Biochemist: Which surface of the target does the binder cover?

Structural biologist: The target is a PAS domain-containing protein from Oceanibaculum. The 76-residue minibinder covers its last strand and tail, along with neighbouring helices and loops. All the structures and binding effects we discuss are computed predictions, not measurements.

Biochemist: The target sequence is: MEDDGYIPHEDVELDTEVRLESPRLILLHDLWRGKCRDGHLPARRDFDPPEMKEVLGAIFLTEYVPELDDFRYTLIGTEIVKWVGVDNTGRLVGELFGEHGRSFYRLVRTSGKPARIHGTVHWRDKRHVRFELLALPLADDGVTVDRIMGATIYWLESFA

The starting binder, our first working design, is: MDLLDYYDEEEAKEIIEEALKYLEKYYFNIEEDFGGKPKKVYVTKFGDKLYLWLYFKNGIEVRINLEKLLKAIKEL

The two are predicted to dock like this:
Amino acid sequence: MEDDGYIPHEDVELDTEVRLESPRLILLHDLWRGKCRDGHLPARRDFDPPEMKEVLGAIFLTEYVPELDDFRYTLIGTEIVKWVGVDNTGRLVGELFGEHGRSFYRLVRTSGKPARIHGTVHWRDKRHVRFELLALPLADDGVTVDRIMGATIYWLESFA
Amino acid sequence: MDLLDYYDEEEAKEIIEEALKYLEKYYFNIEEDFGGKPKKVYVTKFGDKLYLWLYFKNGIEVRINLEKLLKAIKEL
């Protein structure tokens, strides 16, 4: 049996093919890919705020916490805070989202590859809010994933 | 991708105006709910469908099936 450690959640779909819907996530994914050189992952320092400006408000950053095999948010963009209603910077993924969330970030860390999750939440009786999260591995030494950077985009789906 | 990669300026303006009218017809006040007109507009293809994305100043995004929007424009 393959044991990737990912634990599914009913309202969240994993996509390791990273077929992105959001144009701002496509931009971020392309930026990250362009910074992968000679088979090495990019470091946090390789990203400048000006080149990320269109997605910056949706950016999040986590650091790996080896003692817990978990991830701590070190930056959460203002768009995410607006949609969630609280700024969870400083908190652990496992505290916030349980094993499903922690196992997703572990999948990204162990694979060294981007991954996507997406799903639906309700905002108003007649409208659906969709979310799409792209997680990108970062490594200061180019190899050992020590941070996960990503973005979460929320949108109102109108007359699909 | 920019809307102008798919449509000329006059067509793009019409599409955006109709999208905003559509949103107002169906439960939204553009100023109160979104802070005004969108600051950026995108077109994406996902599967065999085209989507219009409106990214507003207050950080809210709306996605609209572009083909359905264009059909609605023709019926007006």
């Amino acid at each position: 049996m393959e044991d990737d450690g990912y634990i599914p959640h009913e309202d969240v779909e994993l996509d390791t093919e990273v077929r992105l819907e959001s144009p701002r996530l496509i931009l971020l994914h392309d930026l990250w890919r362009g910074k992968c050189r000679d088979g090495h992952l990019p470091a946090r320092r390789d990203f400048d705020p000006p080149e990320m400006k269109e997605v910056l408000g949706a950016i999040f950053l986590t650091e790996y916490v080896p003692e817990l095999d978990d991830f701590r948010y070190t930056l959460i963009g203002t768009e995410i805070v607006k949609w969630v209603g609280v700024d969870n910077t400083g908190r652990l993924v496992g505290e916030l989202f349980g094993e499903h969330g922690r196992s997703f970030y572990r999948l990204v860390r162990t694979s060294g590859k981007p991954a996507r999750i997406h799903g639906t939440v309700h905002w108003r009786d007649k409208r659906h809010v969709r979310f799409e999260l792209l997680a990108l591995p970062l490594a200061d030494d180019g190899v050992t994933v020590d941070r996960i950077m990503g973005a979460t985009i929320y949108w109102l789906e109108s007359f699909a | 991708m920019d809307l102008l990669d798919y449509y000329d300026e006059e067509e793009a303006k019409e599409i955006i105006e109709e999208a905003l009218k559509y949103l107002e017809k169906y439960y939204f006040n553009i100023e109160e709910d979104f802070g005004g007109k969108p600051k950026k507009v995108y077109v994406t293809k996902f599967g065999d469908k085209l989507y219009l994305w409106l990214y507003f100043k207050n950080g809210i995004e709306v996605r609209i099936n572009l083909e359905k929007l264009l059909k609605a424009i023709k019926e007006l």

Consider Leu23 to Phe, Asp33 to Pro and Arg63 to His in the binder. Do they raise, lower or preserve binding?

Structural biologist: Leu23 grazes target Ser158, and Asp33 has no stable contact. Arg63 forms salt bridges with target Glu21 and Glu157 near Arg130, rests on Trp155, and makes backbone hydrogen bonds with Leu156 and Ser158. The edits sharply lower predicted binding. No reliable pose emerges. Shorter, mostly neutral histidine probably cannot maintain those bridges, though the other edits may contribute.

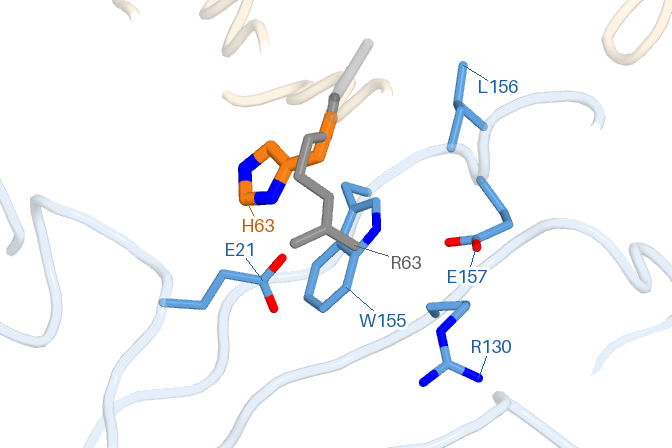
Arg63 to His, with the old side chain gray, the new one orange, and target Glu21, Trp155 and Glu157 among the blue residues. These views use one predicted model apiece and draw its polar contacts as dashes; the discussion ignores those that don't recur across predictions.

Biochemist: Is combining Tyr26 to Phe, Phe28 to Ala, Phe34 to Leu and Arg63 to Val favourable?

Structural biologist: Tyr26's backbone bonds to target Arg127, Phe28 touches target Arg127 and Leu156, Phe34 meets that leucine, and Arg63 bridges both glutamates. The prediction is strongly unfavourable. The binder finds no convincing placement, plausibly because it loses aromatic surface and a positive charge together.

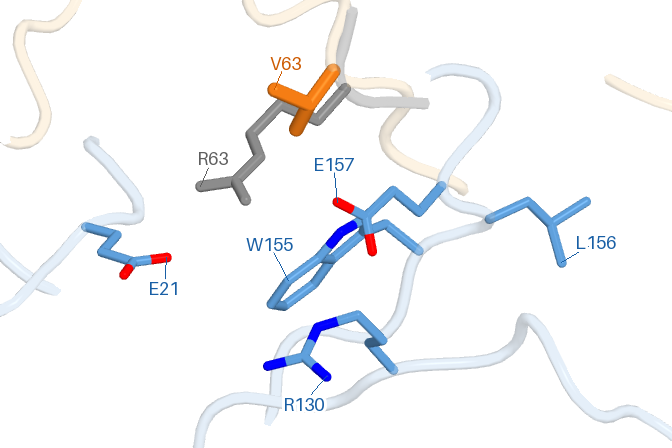
Arg63 to Val beside target Glu21, Trp155 and Glu157.

Biochemist: Does the variant with Tyr27 to Gly, Phe46 to His and Glu61 to Pro lose affinity?

Structural biologist: Tyr27 brushes target Arg127, and Phe46 covers target Arg19, Leu20 and Glu21. Glu61 bridges to target Arg24, touches Trp155 and bonds to Leu156's backbone. Yes, predicted affinity is lost. His46 reaches only target Glu21, and Pro61 keeps the backbone bond without the salt bridge. Either loss could matter.

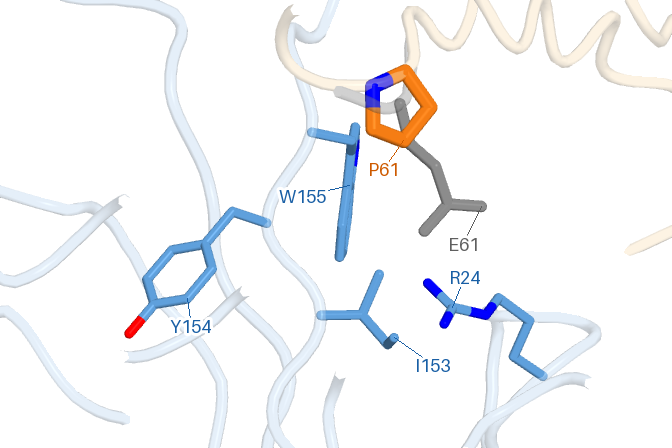
Glu61 to Pro near target Arg24 and Trp155.

Biochemist: Consider Tyr55 to Ile with Ile64 to Met. What happens to binding?

Structural biologist: Tyr55 lies against target Arg24 and Glu79, hydrogen bonding to both, while Ile64 skims target Ser158. Modelled binding falls steeply. Met64 meets target Ser158 and Phe159, but Ile55 holds nothing, suggesting that tyrosine's reach and hydroxyl are missed.

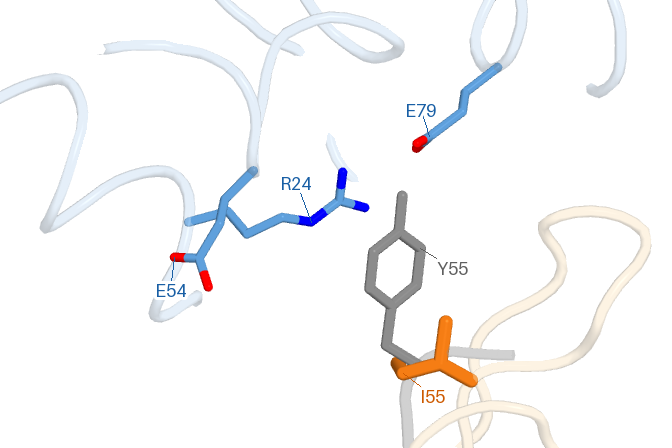
Tyr55 to Ile with target Arg24, Glu54 and Glu79.

Biochemist: Are Phe28 to Lys, Glu61 to Lys and Asn65 to Arg favourable together?

Structural biologist: Phe28 leans on target Arg127 and Leu156, Glu61 pairs with target Arg24, and Asn65 hardly reaches the tail. No, they are predicted to be very unfavourable. There is no trustworthy pose to inspect, but lysines placed near target arginines could be repelled.

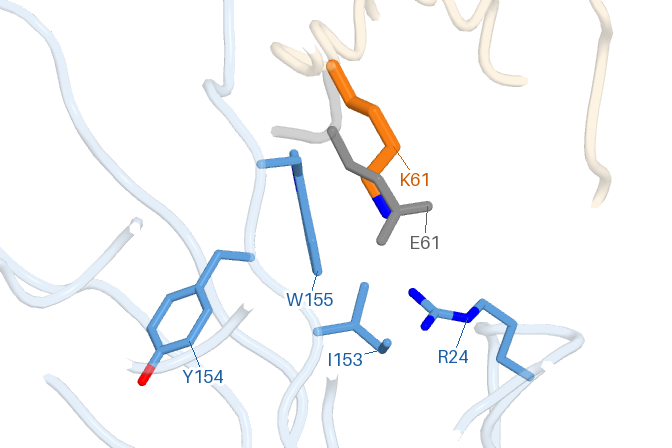
Glu61 to Lys near target Arg24 and Trp155.

Biochemist: Does the variant with Tyr42 to Trp, Val62 to Tyr and Arg63 to Lys lose affinity?

Structural biologist: Tyr42 covers target Pro23 and Arg24 and hydrogen bonds to Glu54. Val62 touches target Leu156, and Arg63 holds the two glutamates. No, it gains predicted affinity and becomes the working design. Trp42 contacts the same three residues without the hydrogen bond, Tyr62 adds target Glu157 and a bond to Ser158, and Lys63 retains both bridges. The larger rings may outweigh contacts lost at binder Tyr22 and Phe34, though no edit is isolated.

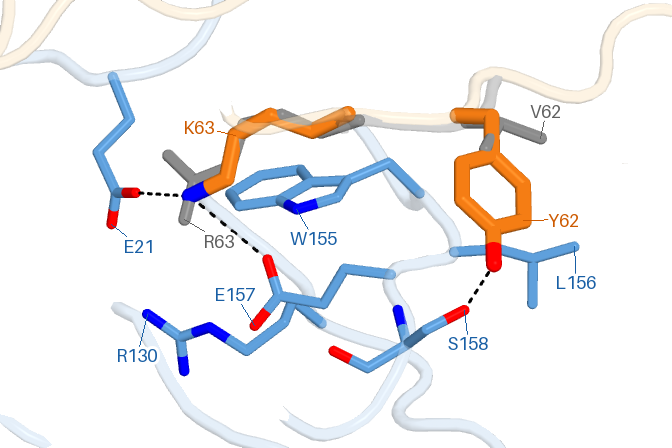
Arg63 to Lys and Val62 to Tyr with target Glu21, Leu156, Glu157 and Ser158.

Biochemist: Consider Gly59 to Asp and Lys63 to Arg. Does binding rise, fall or hold?

Structural biologist: Gly59 just reaches target Arg24 and Glu79, while Lys63 bridges target Glu21 and Glu157. Predicted binding rises, and both edits join the working design. Arg63 keeps the bridges, adding packing against target Glu157 and a backbone bond to Ser158. That may be the benefit, since Asp59 sits against the like-charged target Glu79, but the two effects cannot be separated.

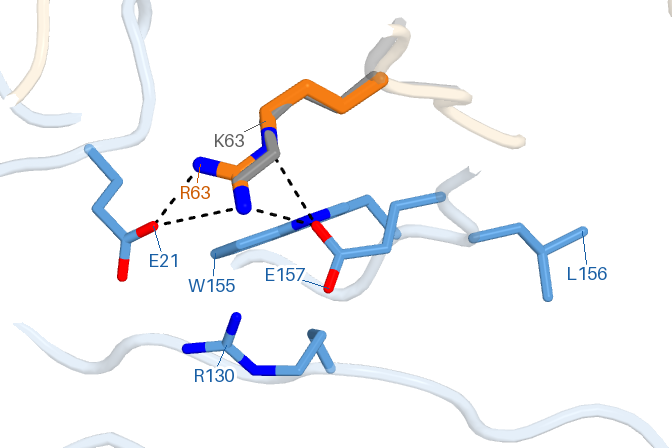
Lys63 to Arg among target Glu21, Arg130, Trp155 and Glu157.

Biochemist: Is Tyr22 to Gln with Glu61 to Thr a favourable change?

Structural biologist: Tyr22 now bonds to target Ser158 and touches Phe159, and Glu61 pairs with target Arg24. No, the computed effect is unfavourable. Gln22 disengages, while Thr61 touches target Trp155 and keeps the backbone bond. The missing salt bridge is a likely cost.

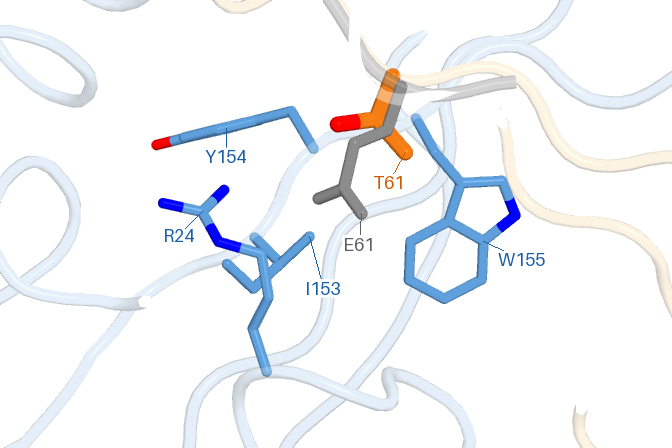
Glu61 to Thr beside target Arg24 and Trp155.

Biochemist: Do Trp53 to Phe, Asp59 to Gly, Tyr62 to Val and Lys68 to Ser cost affinity?

Structural biologist: Trp53 spans target Glu21, Ser22, Pro23 and Trp155. Asp59 touches target Glu79, Tyr62 follows target Leu156 through Ser158, and Lys68 meets target Phe159. Yes, the predicted loss is large. The binder docks differently, with Phe53 and Gly59 out of contact, Val62 on target Trp83, and Ser68 at target Glu157 and Phe159. Shrinking two aromatic side chains may remove what anchors the earlier pose.

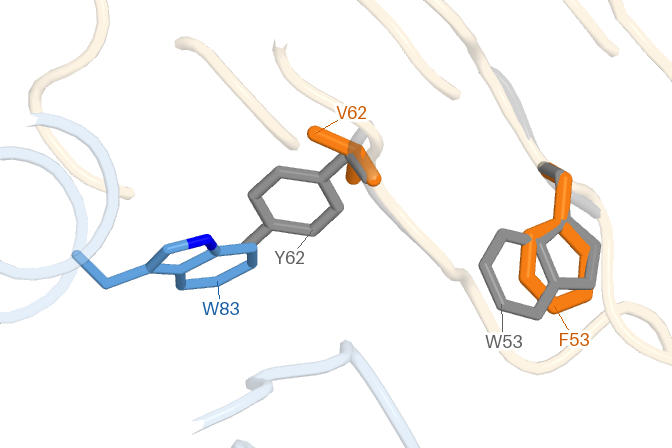
Tyr62 to Val and Trp53 to Phe, with the binders superimposed, and target Trp83.

Biochemist: Consider Tyr22 to Gln, Trp42 to Tyr, Glu61 to Pro and Tyr62 to Ile. Which way does binding go?

Structural biologist: Both tyrosines bond to target Ser158, Trp42 covers target Pro23 and Arg24, and Glu61 pairs with that arginine. Predicted binding drops greatly. Gln22 touches target Phe159, Pro61 keeps its backbone bond, Ile62 reaches only target Leu156, and Tyr42 loses contact. The salt bridges from binder Glu61 and Lys40 disappear too, so the damage seems widely spread.

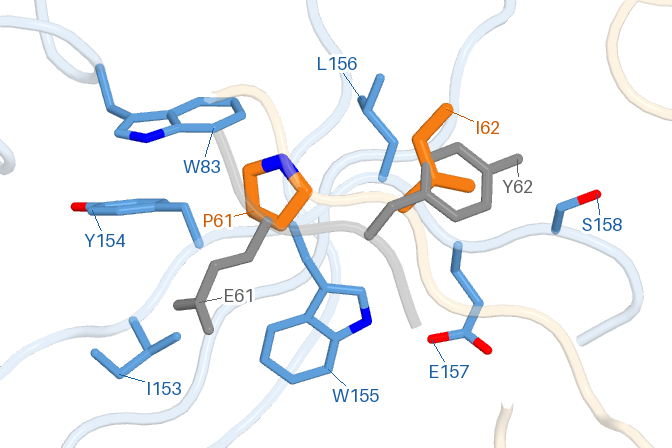
Glu61 to Pro and Tyr62 to Ile along target Ile153 through Ser158.

Biochemist: Would Lys40 to Met with Trp53 to Tyr be favourable?

Structural biologist: Lys40 bridges to target Glu54, and Trp53 lies across target Glu21 through Pro23 and Trp155. No, the pair is modelled as highly unfavourable. No dependable complex forms. Methionine cannot make the salt bridge and tyrosine covers less surface, so either could be responsible.

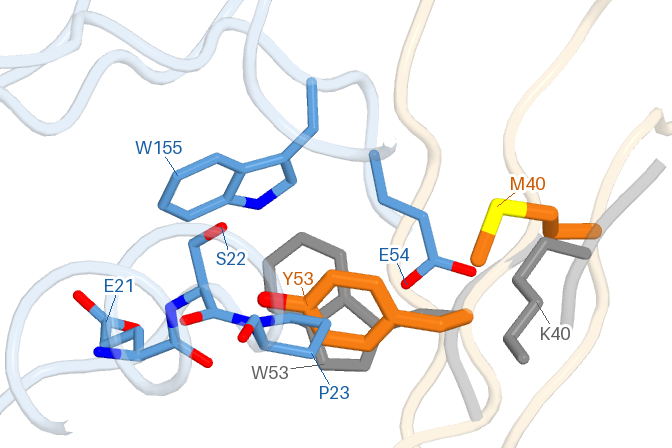
Trp53 to Tyr and Lys40 to Met, overlaid on the earlier pose, with target Pro23, Glu54 and Trp155.

Biochemist: Does the variant with Tyr26 to Glu, Tyr27 to Gly, Phe28 to Tyr and Ile64 to Met lose affinity?

Structural biologist: Neither old tyrosine has a lasting contact here. Phe28 touches target Arg127 and Leu156, and Ile64 touches target Phe159. No, predicted affinity improves, making this the working design. Tyr28 adds a hydrogen bond to target Arg127, a possible reason. Glu26 only grazes target Ser158, and Gly27 and Met64 make no stable contact, so any contribution from them is unexplained.

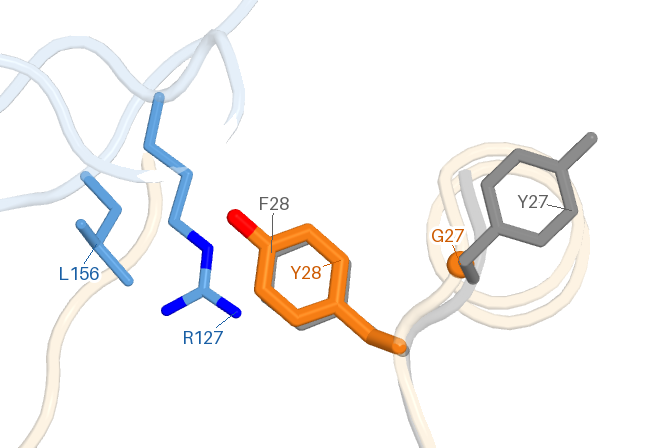
Phe28 to Tyr and Tyr27 to Gly with target Arg127 and Leu156.

Biochemist: Consider Glu61 to Gln, Tyr62 to Leu and Arg63 to Ser. Do they raise, lower or preserve binding?

Structural biologist: These three supply salt bridges to target Arg24, Glu21 and Glu157 and hydrogen bonds to Leu156 and Ser158. The edits lower predicted binding severely. The pose becomes uncertain, suggesting that backbone pairing needs support from these side chains.

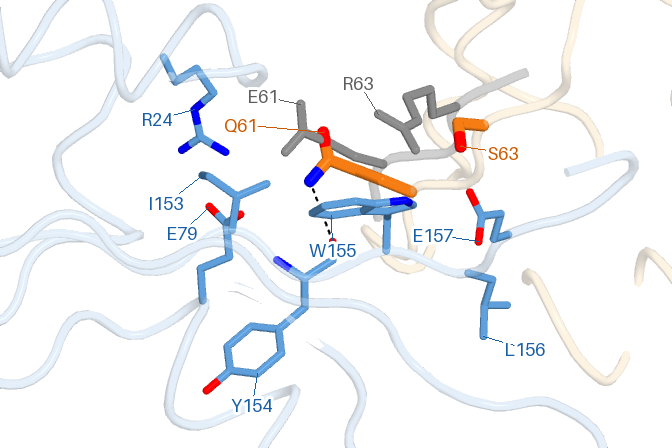
Arg63 to Ser and Glu61 to Gln with target Arg24, Trp155 and Glu157.

Biochemist: Are Phe34 to Val, Glu61 to Leu, Tyr62 to Phe and Lys68 to Gln favourable?

Structural biologist: Phe34 brushes target Leu156, and Lys68 skims the tail. Glu61 pairs with target Arg24, and Tyr62 bonds to target Ser158. No, the prediction is unfavourable. Val34 loses touch, while Gln68 rests on target Phe159 and Ala160. Leu61 and Phe62 still lie against the target strand, so the missing charge and hydroxyl probably matter.

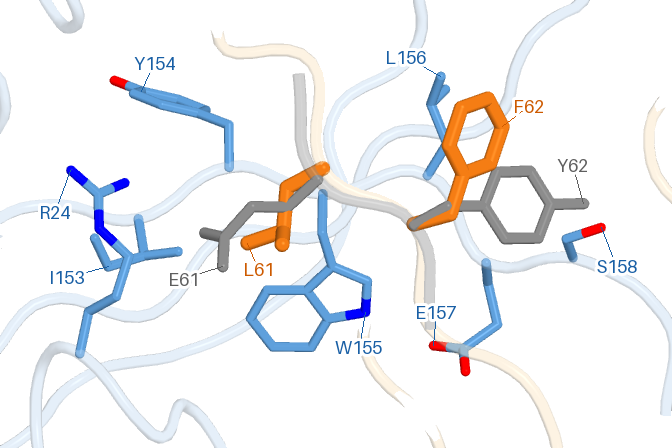
Glu61 to Leu and Tyr62 to Phe with target Arg24, Leu156 and Ser158.

Biochemist: Is affinity lost with Glu61 to Phe, Arg63 to Tyr and Lys68 to Ala?

Structural biologist: Glu61 and Arg63 bridge to target Arg24, Glu21 and Glu157, while Lys68 lightly meets the tail. Yes, the expected loss is large. No clear docking remains, and I infer that aromatic bulk cannot replace matched charges here.

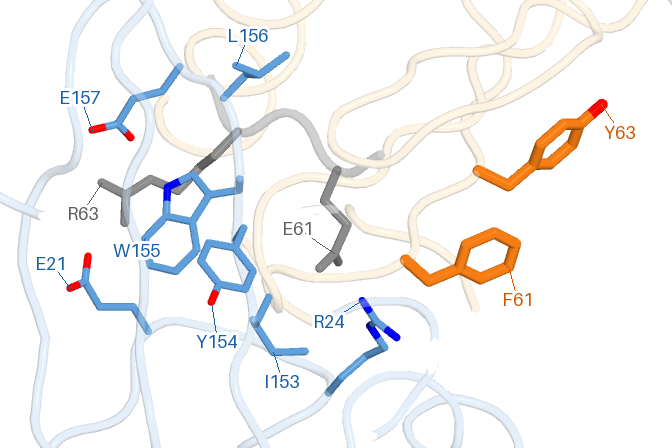
Arg63 to Tyr and Glu61 to Phe, overlaid on the earlier pose, with target Glu21, Arg24 and Glu157.

Biochemist: Consider Tyr22 to Ser and Tyr28 to His. Does binding rise, fall or hold?

Structural biologist: Tyr22 hydrogen bonds to target Ser158, and Tyr28 to target Arg127. Predicted binding holds about level, and the working design stays unchanged. Neither new residue keeps a contact, but binder Glu26 picks up target Ser158, perhaps compensating. This cautions against crediting Tyr28 alone for the earlier gain.

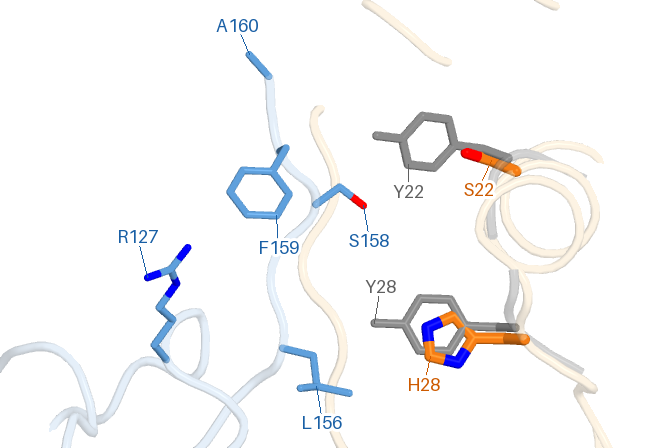
Tyr28 to His and Tyr22 to Ser with target Arg127, Ser158 and Phe159.

Biochemist: Which design comes out best overall?

Structural biologist: The one carrying Glu26, Gly27, Tyr28, Trp42, Asp59, Tyr62 and Met64, with Arg63 restored. It is predicted to bind far better than the start, with a confidently modelled interface.

Its sequence is: MDLLDYYDEEEAKEIIEEALKYLEKEGYNIEEDFGGKPKKVWVTKFGDKLYLWLYFKNDIEYRMNLEKLLKAIKEL

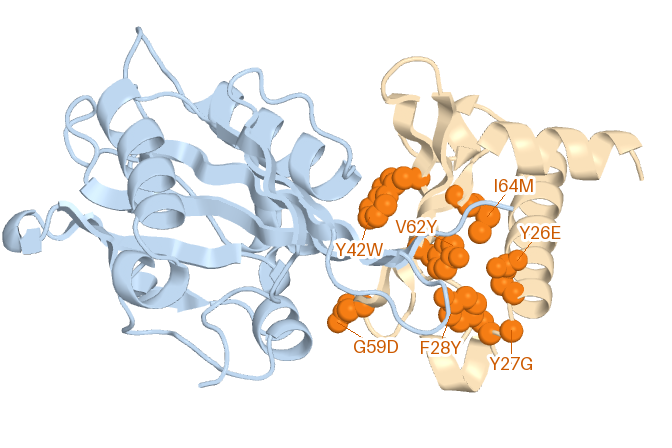
The final complex, with the target pale blue, the binder pale orange, and side chains that differ from the start as orange spheres.

Biochemist: What does this target want from a binder?

Structural biologist: The predictions favour a strand that pairs with the backbone of target Leu156 and matches the surrounding charges. That means glutamate at binder position 61 for target Arg24, and a long positive side chain at 63, arginine or lysine, for target Glu21 and Glu157. Between them, Tyr62 offers a ring for packing and a hydroxyl for target Ser158.

On the adjacent strands, they favour broad aromatics, Trp42, Phe46 and Trp53, over target Arg19 through Arg24. Binder Tyr55 bonds to target Arg24 and Glu79, and binder Lys40 pairs with target Glu54. Binder positions 22 and 28 appear more forgiving.

Because the edits come in groups, these individual roles remain inferences. Still, the predictions argue against removing or reversing the charges at 40, 61 and 63, shrinking the rings that cover the target, or trading the hydrogen bonding of Tyr55 and Tyr62 for purely hydrophobic side chains.